Fitting a helical minibinder to ribose-5-phosphate isomerase A

A surface that mixes nonpolar side chains with charges and exposed backbone poses an awkward problem: a partner must cover the hydrocarbon without stranding the polar groups it strips of water. Ribose-5-phosphate isomerase A offered such a surface to a 65-residue helical minibinder. All structures and changes in binding described here came from computation, not measurement.

Target sequence: MNLKQLAGEYAATFVKDGMKIGLGTGSTVYWTIEKLGERVKEGLSFQAVPTSKETEVLAQQLNIPLISLNDIQSLDLTIDGADEIDSNLHLIKGGGGALLREKIVASSSKELLIIADESKLVTHLGTFPLPVEIIPFSWKQTESKIQSLGCQTTLRLKNNETFITDNNNMIIDCVFPHNITNPANLHNHLKMITGVVETGLFVNMTSKAIIGTKNGIQEL

Starting binder: SSFLSEEEKEEMLEALQKIADKNKNRPILEKLIIQMEQVVENVEDEAEMEEELEYFLDIFMQIAQ

Predicted structure:
């Protein structure tokens, strides 16, 4: 049983005629986007804002109508995945490198619907490395300031080269030796660092979570 | 269904557990091994598993220096 597919396809049922929606990035949202492509062929009418170039390409291939966030006031709903979901529905996101656009789109939405398989549920955040998007200028200075918050850091690579985000930025992956006990506080301290653009901590942003489990869908 | 047999999954998990045992006093490295174990247990697509394992392994190797 593909639990990502279960959650992703179920989430597609939340999209109604006339909606403007945000479409997330990643392997779980893939199933939502595929299902929505089928529903467009069946006559469903909606418009979407993608959270990444990857999602943009997939949506275009499926003839999902895309709009610019600059041309609208707000989105009715964003559907996106997560790398960790804690007991308060705070998230770690950014394993795929799209966290900045994901957060901009989510923060412009009336509702954020998070989809995941049950392996993403944790009591406390922080086993998954925390991604932090940074500008490239003098990035080692920015990394040093991030490390002072009590984590070990690595520069994200892809194919032995520096990973570059859709925004032409870099990602520092942060691993803390303990749980992240106060995600809001950590997020705020990271954001105060001059070279940091955005963090993978999505605090108090989730409206509902749809979890694919061995026993079916669980709504949180 | 998974592209790995149950025996192949168990072999990978045993290898990861041996690495975890060698690194018990380094909690950051243990977290990365836990993440790799979860990938082996839960990811069914071969390309996705390879990408996720490589991601965690790159971080592990950079820190383990």
């Amino acid at each position: 049983m593909n639990l990502k597919q279960l959650a992703g396809e179920y989430a597609a049922t939340f999209v109604k005629d006339g909606m403007k929606i945000g479409l997330g990035t990643g392997s779980t949202v893939y199933w939502t986007i595929e299902k929505l492509g089928e529903r467009v062929k069946e006559g469903l009418s909606f418009q979407a804002v993608p959270t990444s170039k990857e999602t943009e390409v997939l949506a275009q291939q499926l003839n999902i109508p895309l709009i610019s966030l600059n041309d609208i006031q707000s989105l009715d709903l964003t559907i996106d995945g997560a790398d960790e979901i804690d007991s308060n529905l705070h998230l770690i996101k950014g394993g795929g490198g799209a966290l900045l656009r994901e957060k901009i789109v989510a923060s412009s939405s009336k509702e954020l619907l998070i989809i995941a398989d049950e392996s993403k549920l944790v009591t406390h955040l922080g086993t998954f490395p925390l991604p932090v998007e940074i500008i490239p200028f003098s990035w080692k200075q920015t990394e040093s300031k991030i490390q002072s918050l009590g984590c070990q850091t690595t520069l994200r690579l892809k194919n032995n080269e520096t990973f570059i985000t859709d925004n032409n930025n870099m990602i520092i992956d942060c691993v803390f030796p303990h749980n992240i006990t106060n995600p809001a506080n950590l997020h705020n301290h990271l954001k105060m660092i001059t070279g940091v653009v955005e963090t993978g901590l999505f605090v108090n942003m989730t409206s509902k979570a749809i979890i694919g489990t061995k026993n079916g869908i669980q709504e949180l | 269904s998974s592209f790995l047999s149950e025996e192949e999954k168990e072999e990978m998990l045993e290898a990861l557990q041996k690495i975890a045992d060698k690194n018990k006093n380094r909690p950051i490295l243990e977290k990365l091994i836990i993440q790799m174990e979860q990938v082996v247990e839960n990811v069914e697509d071969e390309a996705e598993m390879e990408e996720e394992l490589e991601y965690f392994l790159d971080i592990f190797m950079q820190i383990a220096q």

The binder's second and third helices faced the target. Each swap was made in the binder, on the best design so far, and judged against that design.

The I59->N variant was predicted to be severely impaired in binding and was dropped. On the third helix, I59 had rested against the target's P129 and D173; with asparagine, the binder could not be placed reliably. A polar amide probably made a poor substitute for hydrocarbon beside the proline ring.

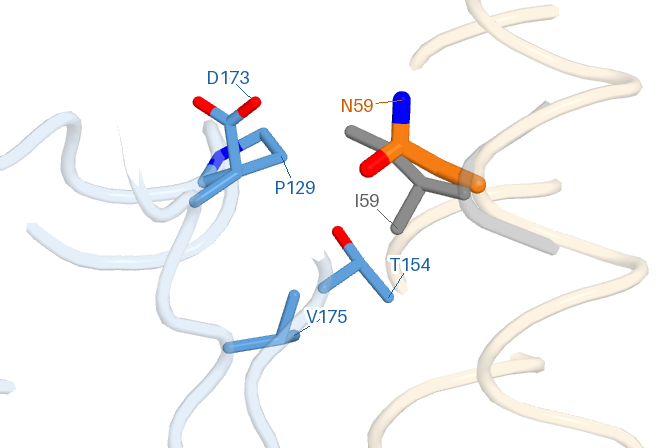
I59->N, laid onto the earlier pose near target P129, T154, D173 and V175, with the old side chain gray, the new one orange and target residues blue. Dashes in these pictures mark polar contacts in a single prediction; the description keeps to bonds found in a majority of the models.

Following I28->V, the target was predicted to be bound far better, and the swap was kept. On the second helix, isoleucine had touched the target's Q152, V175, F176 and P177. Valine gave up F176, but the binder's P27 now reached target P177, and its K31 reached V175. Removing one carbon may have let the helix settle more snugly.

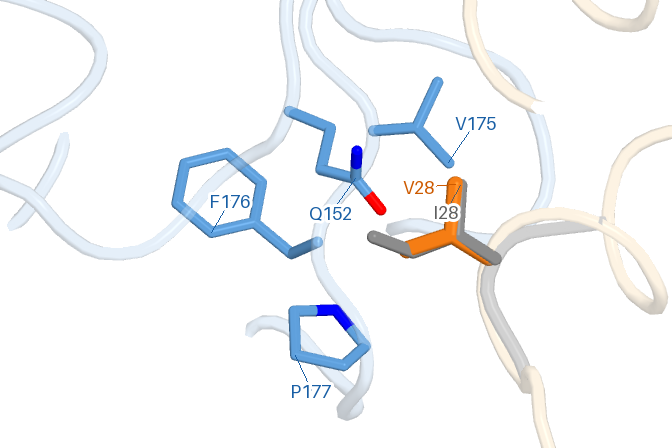
I28->V beside target Q152, V175, F176 and P177.

Under F56->E, the modelled interface became much weaker, so phenylalanine stayed. Its ring, on the third helix, had lain against the target's F128 and P129, whereas glutamate only grazed F128. The binder's K31 also lost its packing against target G126, T127 and V175. A carboxylate presumably suited this nonpolar patch badly enough to unsettle the neighbouring helix too.

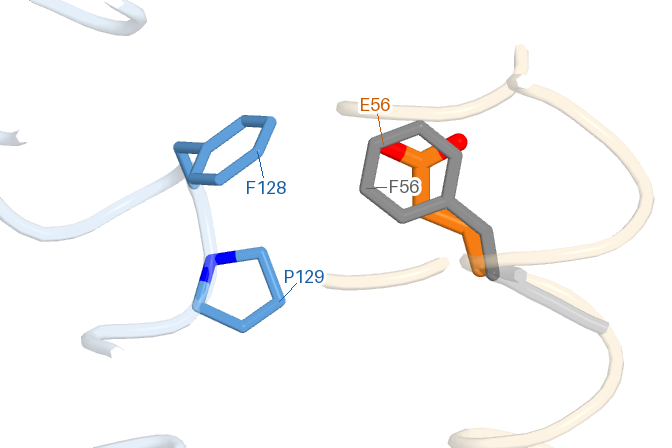
F56->E beside target F128 and P129.

Following Q38->K, the complex was predicted to be more stable, and this variant became the best design so far. The glutamine, on the second helix, had only brushed the target's S119. Lysine hydrogen-bonded to that residue's backbone, an opportunity probably opened by its longer reach.

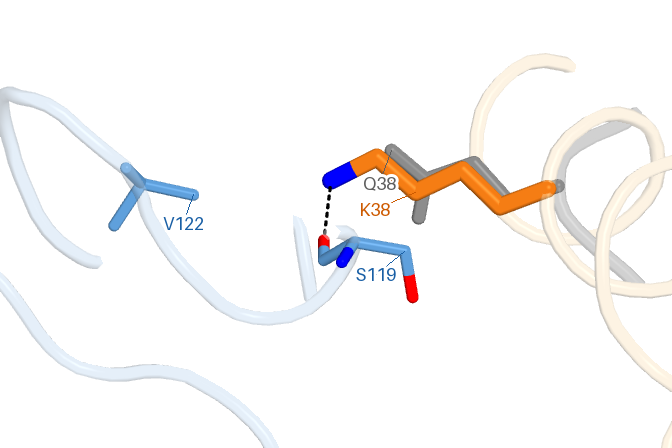
Q38->K beside target S119 and V122.

With D58->N, the predicted association seemed to hold, and the swap was not adopted. The slight contact between this third-helix position and the target's L157 disappeared, as did the hydrogen bond from the binder's Q62 to the backbone of target L155. Neither appeared essential.

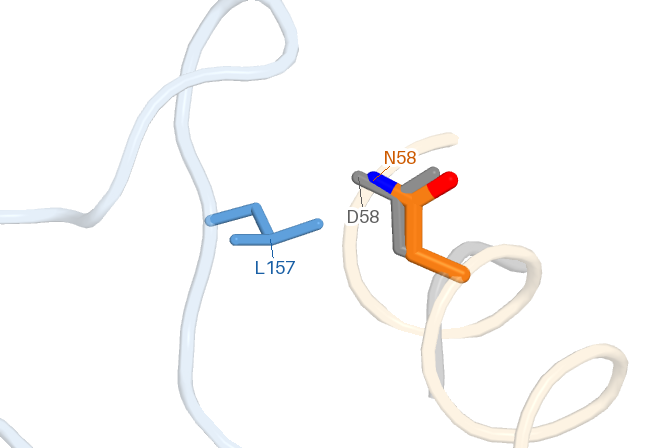
D58->N beside target L157.

I19->L had a neutral influence on predicted binding and was left behind. Neither isomer made lasting contact with the target from this position in the first helix.

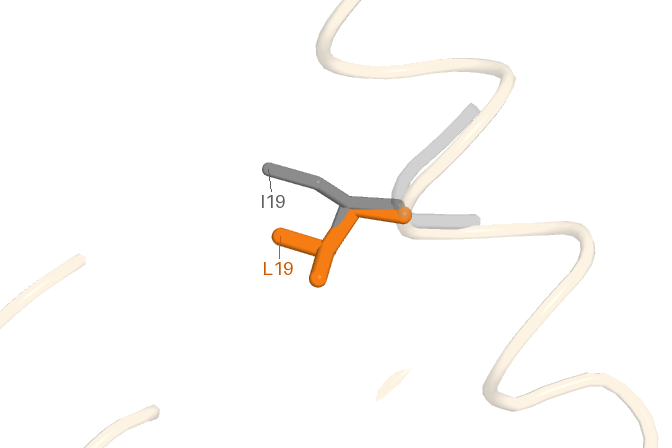
I19->L, with no target residue close enough to be drawn.

In predicted binding, the P27->K variant was improved, and it was carried forward. Lysine, early in the second helix, lay against the target's P177 as proline had, while the binder's loop residue N25 gained contact with target Q152. No salt bridge appeared, so the benefit may have come from a small adjustment of the backbone once the proline ring was gone.

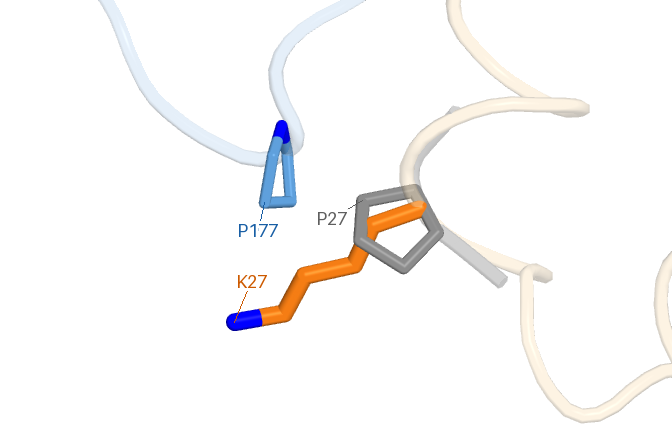
P27->K beside target P177.

Following K38->F, the target was expected to be bound worse than by the best design so far, and lysine was retained. The hydrogen bond to the backbone of target S119 vanished, and the ring found no lasting contact in return. A bulky aromatic group seemed ill suited to this polar spot.

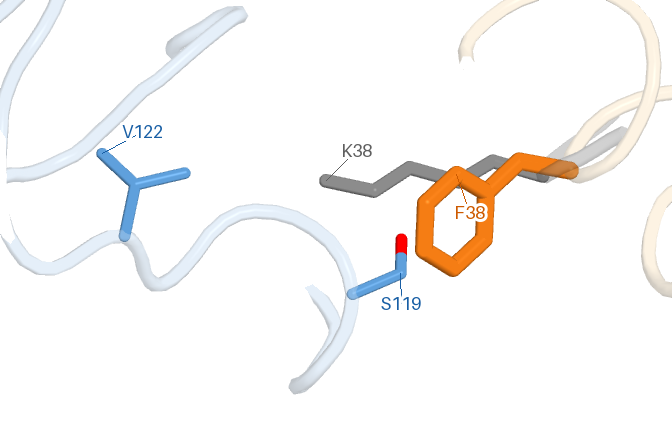
K38->F beside target S119 and V122.

Under K31->G, the computed interface became weaker, and the swap was rejected. From the second helix, lysine had hydrogen-bonded to the backbone of the target's G126, F176 and H178 while lying along G126, T127 and V175. Glycine merely skimmed T127. New contacts from binder K27 to target H178 and from binder I63 to target V175 did not compensate. The likely cost was the loss of an ammonium group nested among backbone carbonyls, though glycine may also have loosened the helix.

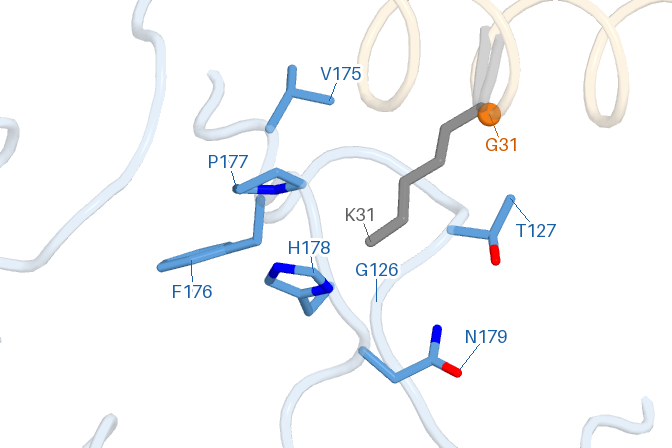
K31->G beside target G126, T127, V175, F176, P177, H178 and N179.

Following I63->M, the modelled complex was about equally stable, so isoleucine stayed. Near the end of the third helix, methionine kept the contacts with the target's Q152 and T154 and added T153 and V175, while the binder's I59 gained T154. The broader contact brought no evident benefit, perhaps because ordering a flexible side chain carries its own cost.

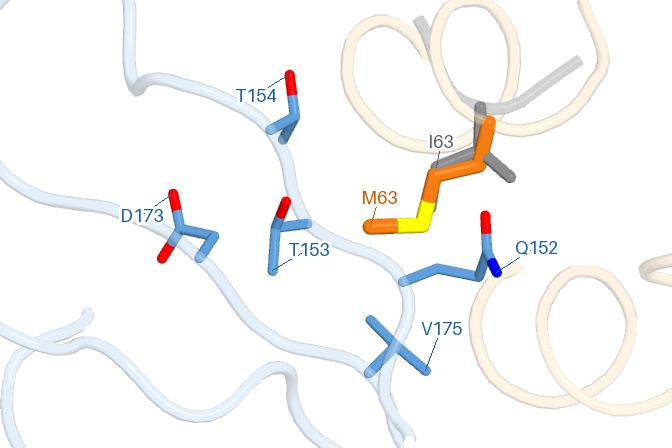
I63->M beside target Q152, T153, T154, D173 and V175.

With E44->Q, the association seemed to hold in the prediction, and the swap was set aside. This loop glutamate had been at the fringe of the target's M1 and N2. Glutamine settled against N2, but that peripheral contact apparently mattered little.

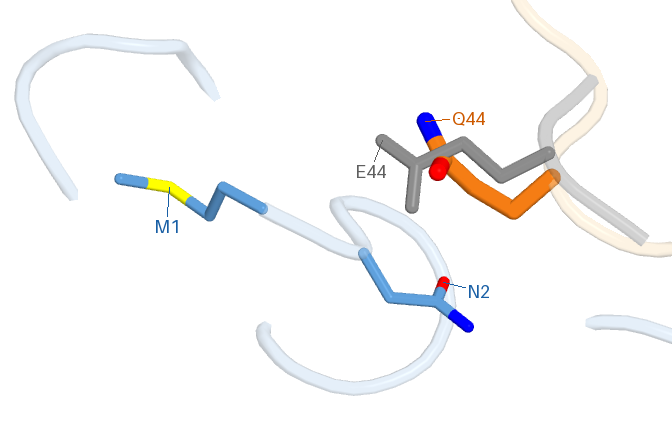
E44->Q beside target M1 and N2.

D58->S, within the binding region, neither favored nor disfavored predicted binding and was not kept. Like asparagine, serine lost the glancing contact with the target's L157, again suggesting that the aspartate contributed little.

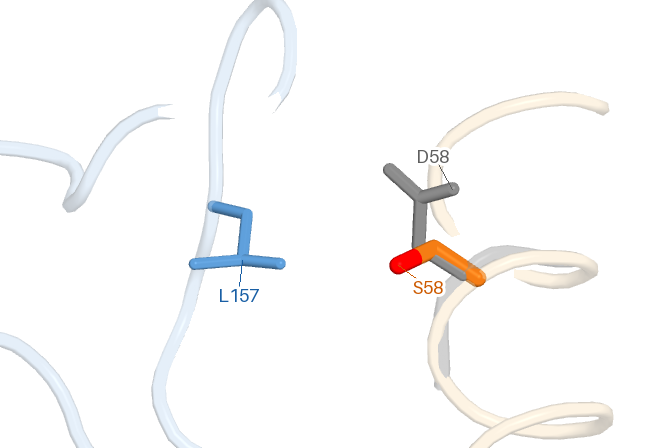
D58->S beside target L157.

Binding-wise, the K38->V variant was predicted to be essentially unchanged, and lysine remained. Valine only brushed the target's S119 and made no hydrogen bond, so that bond could not be the whole explanation for lysine's advantage over glutamine and phenylalanine. The contacts did not reveal why valine did as well.

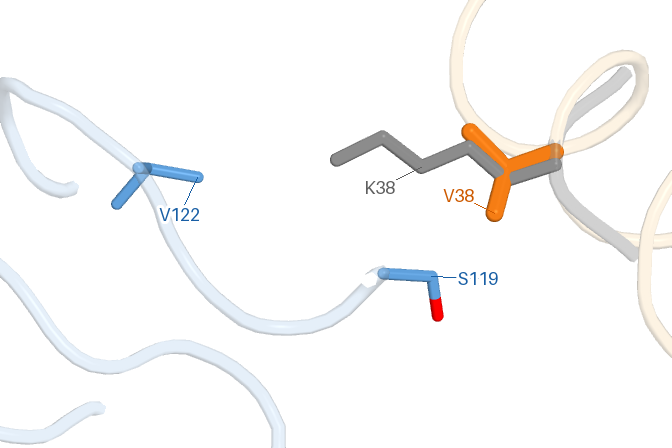
K38->V beside target S119 and V122.

Following E48->Q, the target was expected to be bound about as well as before, and the swap was not taken up. On the third helix, glutamate had formed a salt bridge with the target's K4 and a hydrogen bond with S27. Glutamine lost both and stayed just within reach of S27. Water may have competed well enough for these groups to make their pairing worth little.

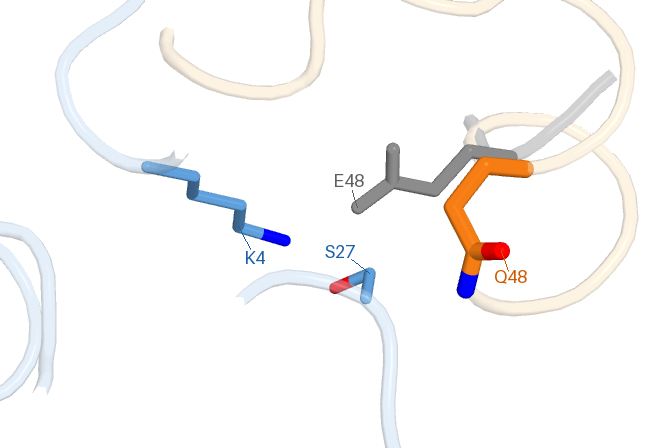
E48->Q beside target K4 and S27.

Under E48->V, the modelled interface became neither stronger nor weaker, and glutamate again stayed. Valine leaned on the target's S27 with no polar bond, supporting the inference that this position needed neither charge nor hydrogen bonding.

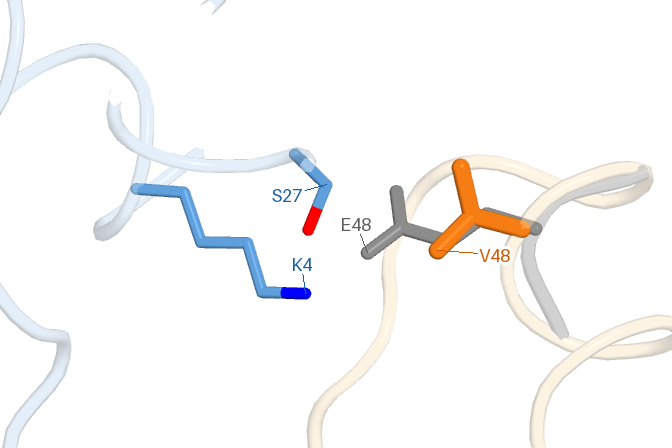
E48->V beside target K4 and S27.

Following Y55->E, the complex was predicted to be far less stable, and the variant was discarded. From the third helix, tyrosine had packed against the target's F128, R156 and D173 and hydrogen-bonded to the latter two. With glutamate, no dependable binding arrangement emerged. The swap removed the ring and probably brought a negative charge close to D173, which the nearby arginine seemingly could not offset.

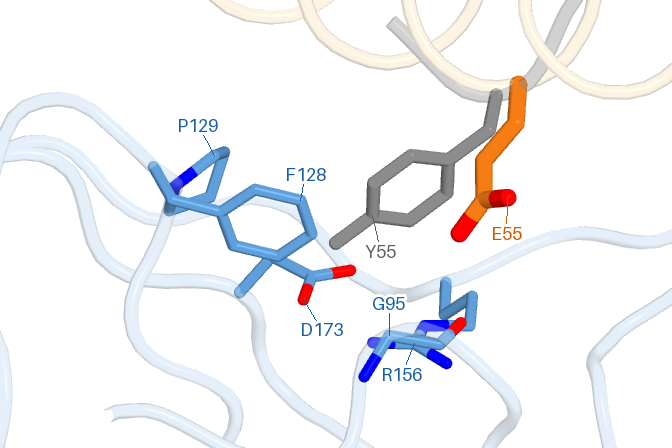
Y55->E, laid onto the earlier pose near target G95, F128, P129, R156 and D173.

The best design overall carried P27->K/I28->V/Q38->K. It was predicted to bind far better than the starting binder, with a confidently modelled interface.

Final binder: SSFLSEEEKEEMLEALQKIADKNKNRKVLEKLIIQMEKVVENVEDEAEMEEELEYFLDIFMQIAQ

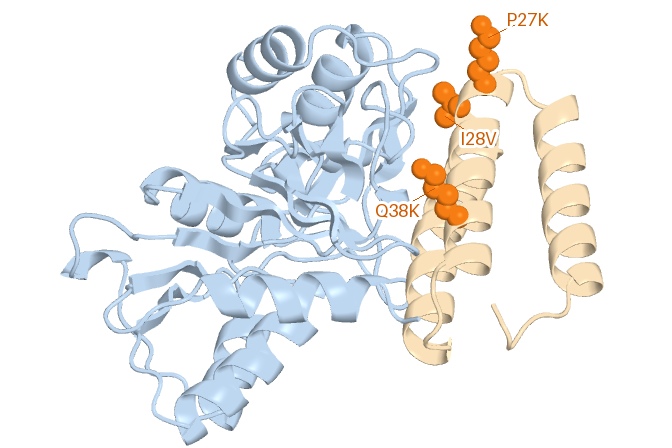
The final complex, with the target pale blue, the binder pale orange and the side chains that differ from the start as orange spheres.

The predictions favored a binder that covers the target's F128 and P129 and their surroundings with Y55, F56 and I59: a ring able to hydrogen-bond to target R156 and D173, a second aromatic ring and an aliphatic side chain. Glutamate at binder position 55 or 56 and asparagine at 59 were the swaps most strongly disfavored. On the second helix, the predictions favored compact valine over isoleucine at 28, lysine over proline at 27, and a lysine at 31 to engage the target's backbone, where glycine was to be avoided. At 38, lysine or valine served, while phenylalanine and glutamine did less well. Binder positions 19, 44, 48, 58 and 63 tolerated the swaps tried, so neither an extra contact nor a salt bridge was in itself a sign of stronger predicted binding.